Q: The target is a flavodoxin family protein from Gudongella.

Target sequence: MKIGIVVHSFSGNTMSVAERLAQSLSEKGYEADILRLQVTGGENRNQRDIGKIALQLIPDMKGFDNLIVAGPVRGFQASPVIRKFFDEVNDIEGKNVAMFVTHAFPYSFFGGKSAIGQMERMCREKGAKVGFTGIIDWGSGKREKQIETLVKNITDLM

Starting binder: MSRRARYYLRVATALLAGPGNWSRREIVRLATALLYLEANAGDDPAVREVIERGKNAIDARQD

The predicted pose of the binder on its target:
């Protein structure tokens, strides 16, 4: 079984969770590749219009049996880089997808649920199955426990 | 534009004019104002500009 971990991360928070996932999956004998999304012409942290974003490369998804897709909340929504990935990908039909977001602020902002819902809809519109969703509250004292639980749950799902 | 939208525009504008070393309470106030303005006054170009500046400021602290 080959697992692709598609991740968008500016400062490394979401990437660090992806790295812990890859390690956990490897310890269980799975082959897991981290596929960090990159934008052509460099990252603009304030760009939220996906029509103005061009991804450098979308890897061929045919080689992955399962996907994990993760990014930060931005502008109270899913990362525009993740949204661009879903907009452009065309070879994930029938795949099993787990997904999570990170967000830095208290729940009163509510960007996490909106971001996950947006990602679920886009994923299902491309014909994939969503088997897990998670939200990491990066700015809370619960962060480490949430990461541990998420990593265990996704690893066990495989 | 409603009285409540004008209130939230003043809140967001004041917080964005400051030094940006917001307490947790101030971040909540800013986010609340921006979400309200997006839902209720987001078509006004001057309000849209404040919303975009506010999202940029919030996102500076996101991954």
């Amino acid at each position: 079984m080959k697992i692709g971990i598609v991740v968008h991360s500016f400062s490394g928070n979401t990437m660090s969770v992806a790295e812990r996932l890859a390690q956990s999956l490897s310890e269980k004998g799975y082959e897991a590749d981290i596929l960090r999304l990159q934008v052509t012409g460099g990252e603009n942290r304030n760009q939220r219009d996906i029509g103005k974003i061009a991804l450098q490369l979308i890897p061929d998804m045919k080689g992955f049996d399962n996907l994990i897709v993760a990014g930060p909340v931005r502008g109270f929504q899913a990362s525009p880089v993740i949204r661009k990935f879903f907009d452009e990908v065309n070879d994930i039909e029938g795949k099993n997808v787990a997904m999570f977001v990170t967000h830095a602020f208290p729940y009163s902002f509510f960007g996490g649920k909106s971001a996950i819902g947006q990602m679920e809809r886009m994923c299902r519109e491309k014909g994939a199955k969503v088997g897990f969703t998670g939200i990491i509250d990066w700015g809370s004292g619960k962060r480490e426990k949430q990461i541990e639980t998420l990593v265990k749950n996704i690893t066990d799902l495989m | 534009m409603s009285r409540r939208a004008r209130y939230y525009l003043r809140v967001a504008t004041a917080l964005l004019a400051g030094p940006g070393n917001w307490s947790r309470r101030e971040i909540v106030r800013l986010a609340t104002a921006l979400l309200y303005l997006e839902a209720n006054a987001g078509d006004d170009p001057a309000v849209r500009e404040v919303i975009e500046r506010g999202k940029n400021a919030i996102d500076a602290r996101q991954d």

All structures and binding outcomes here are computed predictions, not measurements.

What happens with the binder replacements L35W, E52R, D59N and Q62L?

A: Predicted affinity decreases sharply, and the mutant has no reliable placement. In the parent, the best design so far, L35 touches target F76, E52 and D59 form salt bridges with target R48, and Q62 hydrogen-bonds to the target backbone. Removing both acids and adding arginine near R48 probably costs attraction.

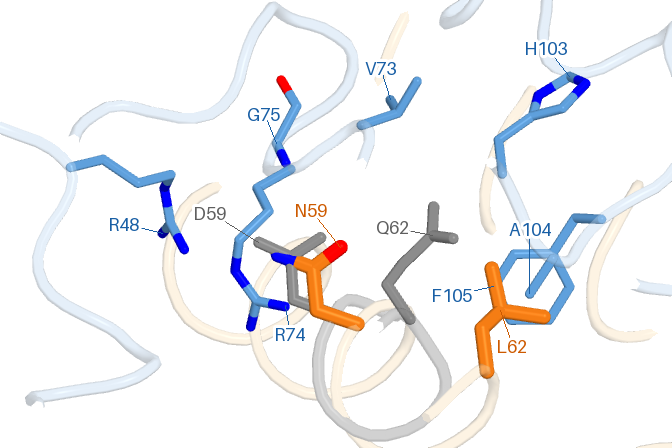
D59N and Q62L overlaid on the parent's pose near target R48, R74 and F105, with old side chains gray, new ones orange and target residues blue. Only one of the repeated predictions is pictured each time, with dashes for its possible hydrogen bonds; only those that persist from model to model count as bonds in the text.

Q: What about I58M with D59L?

A: The predicted effect is strongly negative, leaving the position uncertain. I58 lies against target F105. Methionine stays hydrophobic, but leucine cannot reproduce D59's salt bridge or its hydrogen bond to the target G75 backbone, making it the likelier cause.

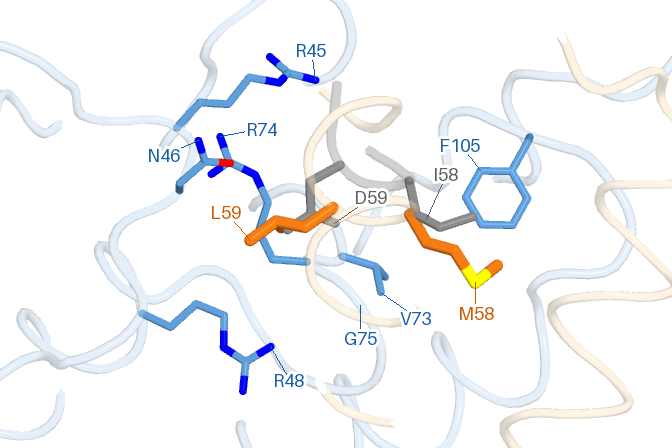
D59L and I58M beside target R48, G75 and F105.

Q: And R24N, I27L, K55L and R61V?

A: This mutant is inferior by the score. N24 and L27 still touch target P106 and F105, respectively. L55 keeps lysine's contacts without its positive charge beside target R48, while V61 leaves F105 and only grazes target A104. These modest shifts do not clearly explain the result.

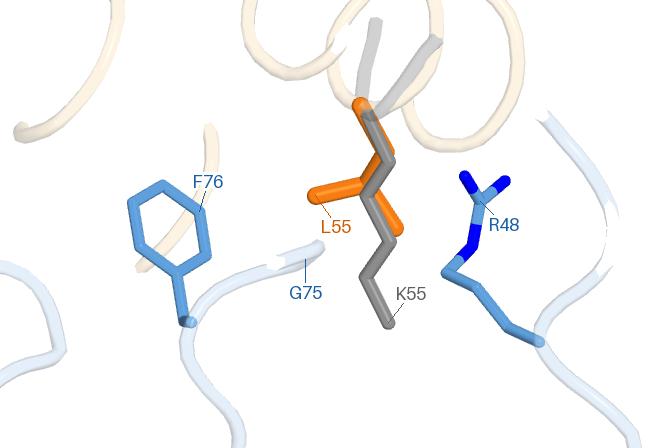
K55L beside target R48, G75 and F76.

Q: How do L35E, K55P, A60R and R61K fare?

A: They are predicted to impair binding severely, with no dependable complex. Glutamate puts charge where L35 meets target F76, and proline may disrupt the binder's third helix where K55 touches target R48, G75 and F76.

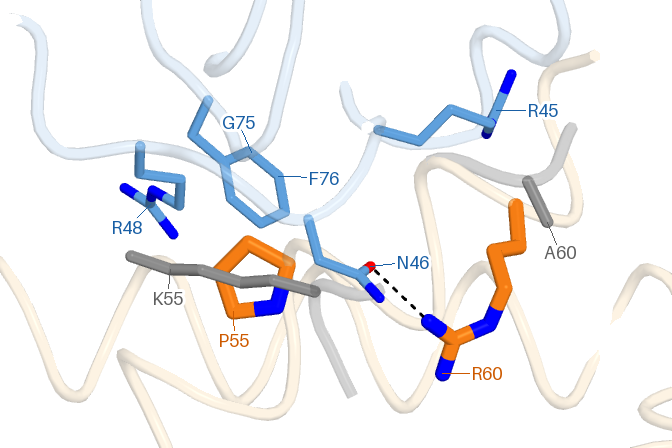
K55P and A60R near target R45, R48 and F76.

Q: What do I58V and D63F do?

A: The mutant comes out far behind in the prediction. The binder's terminal D63 hydrogen-bonds to the target's S9, S11 and T14 side chains and the surrounding backbone, a pocket well suited to a carboxylate. F63 retains only a backbone bond to S11, and binder D59 and Q62 also lose hydrogen bonds. V58 touches target F76 and F105, so D63F looks more responsible.

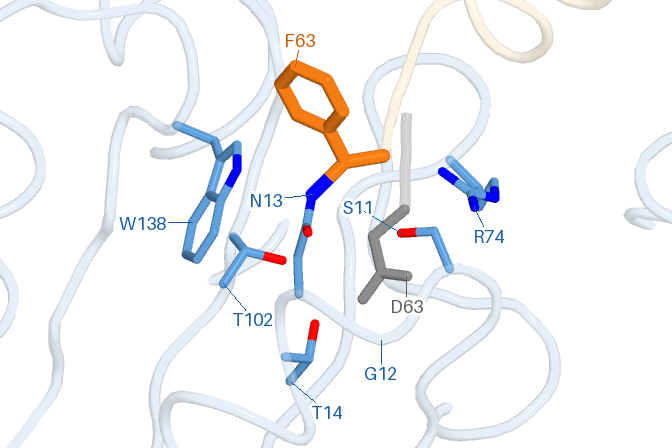
D63F beside target S11, G12, N13 and T14.

Q: What about A31L, D59S, R61K and Q62R?

A: Predicted affinity falls steeply, and the binder's placement is unresolved. Leucine may crowd target F76, which A31 already touches. Serine lacks D59's charge, and R62 adds positive charge near target R45.

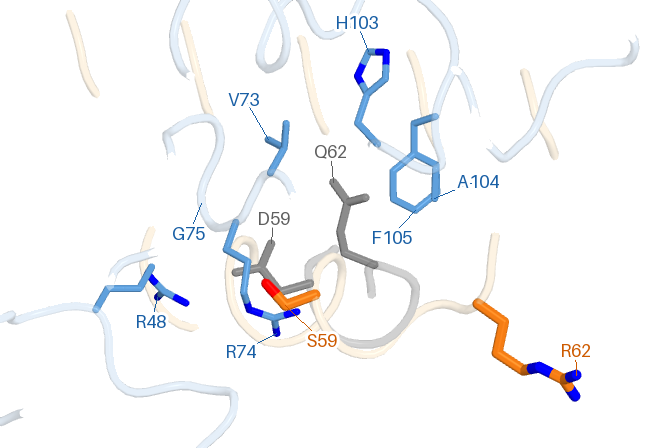
Q62R and D59S overlaid on the parent's pose near target R48, R74 and A104.

Q: And L34Q, E52Y, K55H and D63R?

A: The mutant is far inferior by the score, without a trustworthy pose. L34's contact with target F76 turns polar, E52's partner R48 loses an acid, and arginine seems a poor match for the pocket holding D63.

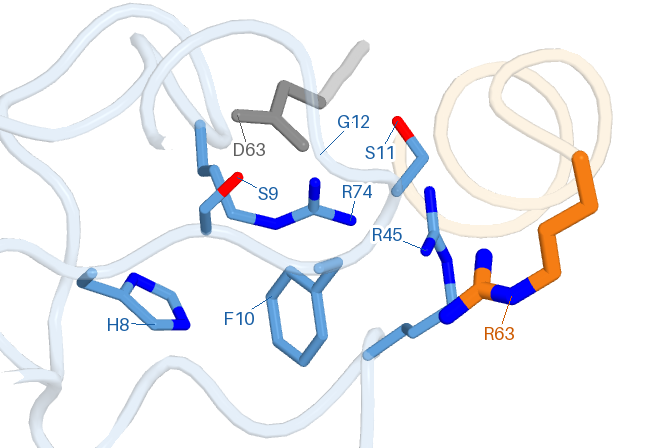
D63R overlaid on the parent's pose near target S9, F10 and S11.

Q: How does E52F with D59E do?

A: The predicted effect is strongly negative, and no convincing complex forms. Phenylalanine cannot keep E52's salt bridge to target R48. Glutamate preserves D59's charge but may be too long for its bond to target G75; their effects cannot be separated.

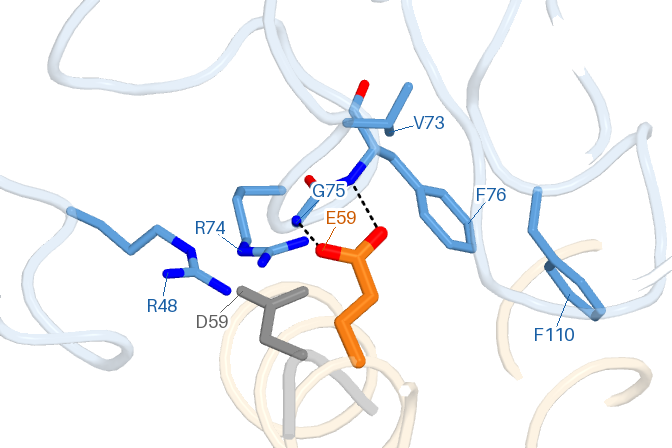
D59E beside target R48, R74 and G75.

Q: What about R24W, V28H, L35V and N56Y?

A: They come out far behind in the prediction, with the pose in doubt. Bulky rings replace R24, against target P106, and N56, which hydrogen-bonds to target R48. Crowding is plausible, as is weaker coverage of target F76 by the shorter V35.

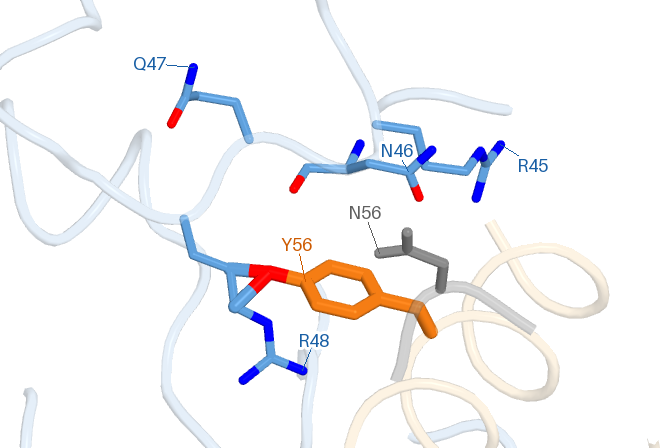
N56Y beside target N46 and R48.

Q: And A31V, E52D, R61E and D63N?

A: Predicted affinity decreases greatly, and the placement is unreliable. Asparagine keeps D63's shape without its side-chain charge, which the pocket may need. However, V31 also adds bulk against target F76, and D52 shortens the reach toward target R48.

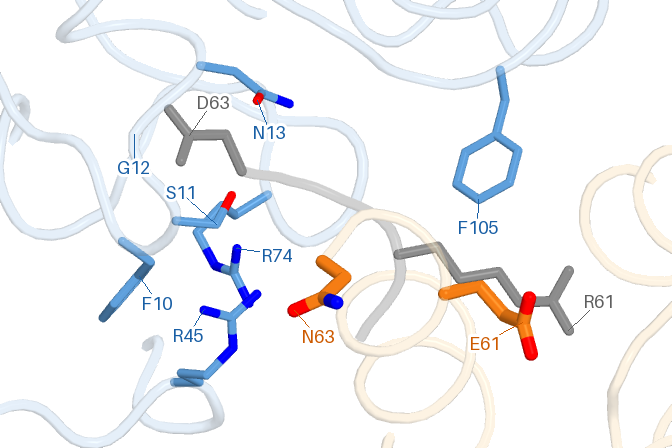
D63N and R61E overlaid on the parent's pose near target S11, R74 and F105.

Q: What follows from V28L, L35Q, N56F and D59L?

A: They are predicted to impair binding greatly, leaving no settled pose. The polarity seems reversed: glutamine faces target F76, while hydrophobic groups replace N56 and D59, both polar partners of target R48.

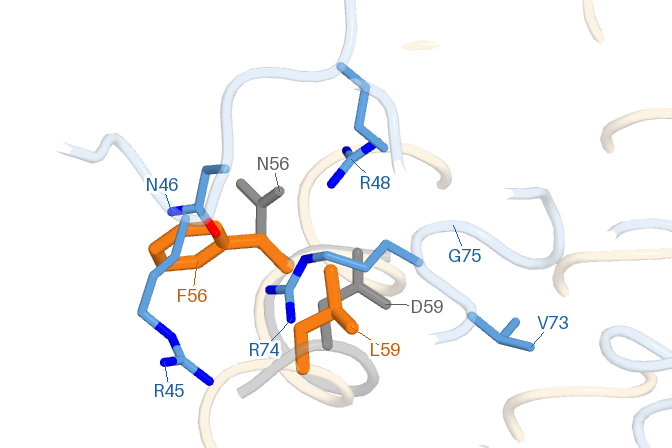
D59L and N56F overlaid on the parent's pose near target N46 and R48.

Q: How about R61A with Q62N?

A: The predicted effect is negative. Both positions lose target F105, and N62 touches target A104 without glutamine's hydrogen bonds. Binder D63 gains salt bridges to target R45 and R74 but loses S9, suggesting that the tail shifts unfavorably.

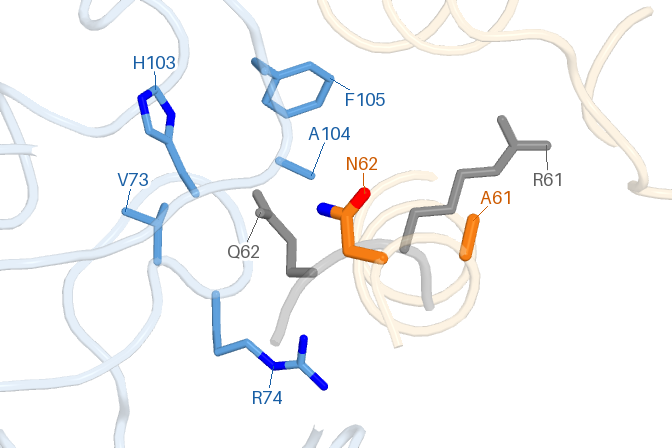
Q62N and R61A near target A104 and F105.

Q: And I27L, E38M, R61H and Q62N?

A: Predicted affinity increases, and this mutant becomes the parent. E38 had no lasting contact, whereas M38 reaches target F76, plausibly extending the hydrophobic interface. L27 keeps target F105, and H61 only brushes target A104. Here N62 hydrogen-bonds to target R45, V73 and A104, so its behavior depends on context. Binder V28 and A31 also gain target P106 and F105, respectively. No single replacement can be credited.

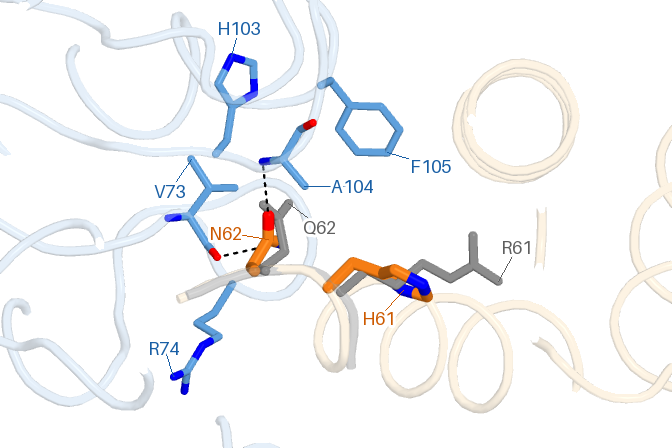
Q62N and R61H near target V73, A104 and F105.

Q: What about R24Q and I58V?

A: The mutant is superior by the score, and both replacements carry forward. Q24 keeps arginine's contact with target P106 and adds a hydrogen bond to the target G139 backbone, a possible source of the gain. V58, like isoleucine, touches target F76 and F105. Its acceptance here further implicates D63F in the earlier pairing.

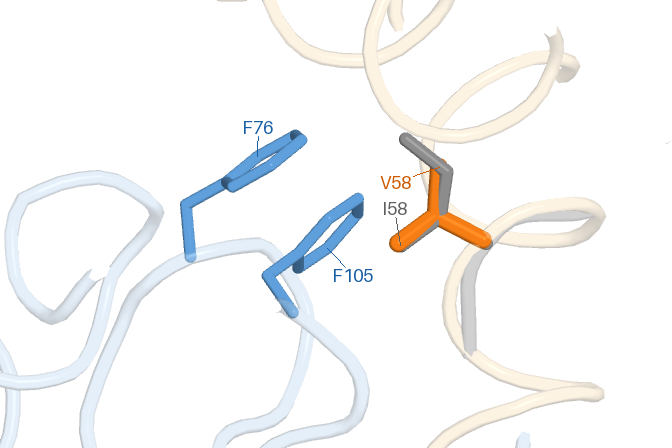
I58V beside target F76 and F105.

Q: And V11E with N56D?

A: Predicted affinity is essentially unchanged, so the parent stays. Position 11, in the binder's first helix, has no persistent target contact either way. D56 still touches target N46 and trades a hydrogen bond with R48 for a salt bridge, without evident benefit.

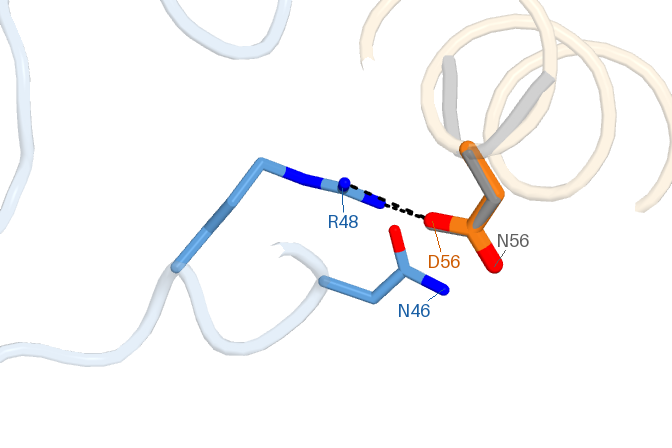
N56D beside target N46 and R48.

Q: What do T32Y, V58K, N62W and D63R do?

A: The predicted effect is strongly negative, with no credible placement. Lysine brings charge to V58's site against target F76 and F105, tryptophan replaces the compact, hydrogen-bonding N62, and arginine again displaces the pocket's aspartate. Any could contribute.

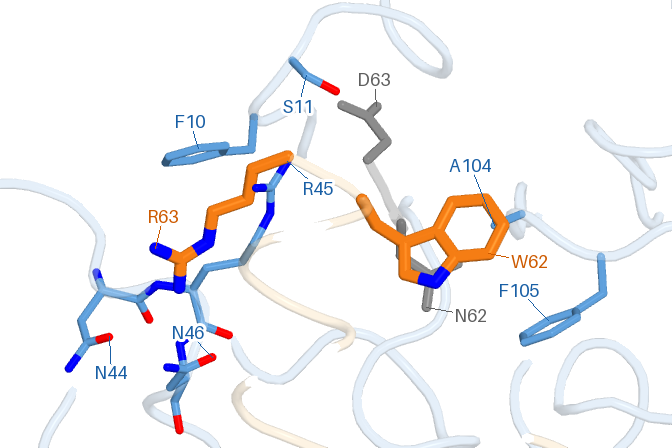
D63R and N62W overlaid on the parent's pose near target S11, R45 and A104.

Q: How about Q24H, L27Q, V28T and A60I?

A: This mutant comes out far behind in the prediction. H24 loses the bond to target G139. Q27 brings a polar group against target F105 and P106, while T28 loses F110 and only skims P106. I60, like alanine, scarcely reaches target R45. Making the hydrophobic face more polar probably hurts, despite some new contacts elsewhere.

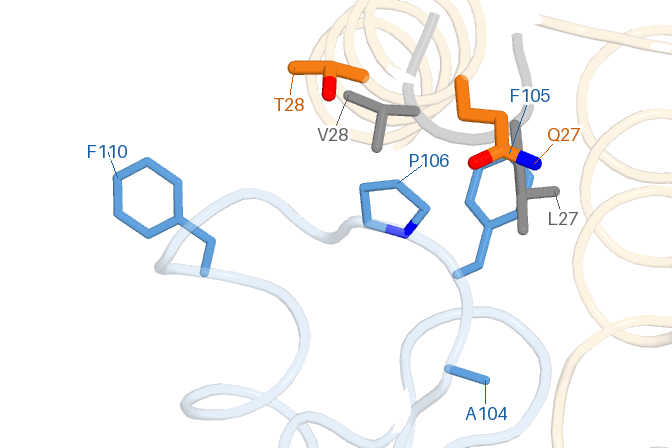
L27Q and V28T beside target F105, P106 and F110.

Q: And A31F with D59N?

A: Predicted affinity decreases sharply, and the pose is uncertain. A31 nestles among target F76, F105 and F110, where a ring probably cannot fit, and asparagine removes D59's charge beside target R48.

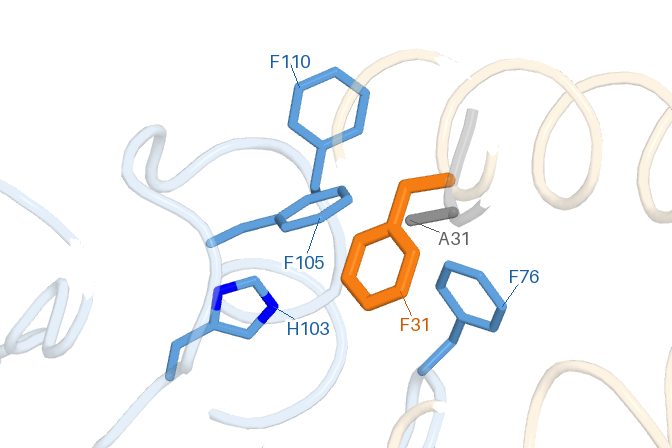
A31F among target F76, F105 and F110.

Q: Which design is best overall?

A: The one carrying R24Q, I27L, E38M, I58V, R61H and Q62N. It is superior to the start by the score, with a confidently modelled interface.

Final binder: MSRRARYYLRVATALLAGPGNWSQRELVRLATALLYLMANAGDDPAVREVIERGKNAVDAHND

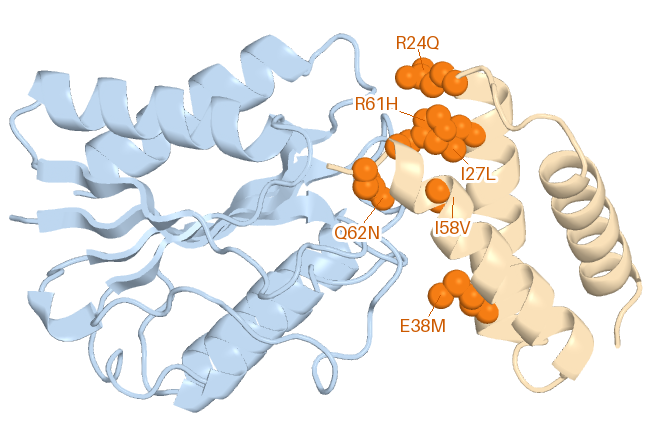
The final complex, with the target pale blue, the binder pale orange and changed side chains as orange spheres.

Q: What does this target want from a binder?

A: The predictions favor aspartate at binder position 63, in the target's S9 to T14 pocket, and at 59, beside target R48 and G75. Every mutant altering either fares far worse, though always with other replacements present. E52 supplies another acid for R48, and position 56 accepts asparagine or aspartate.

Against target F76, F105, P106 and F110, they favor a hydrophobic face of binder L27, V28, L34, L35, M38 and V58, with a small alanine at 31. At its edges, the amides Q24 and N62 hydrogen-bond to the target backbone.

They disfavor charged or polar replacements on that face, bulk at 31, proline in the third helix, and loss of the acids facing R48 and the pocket.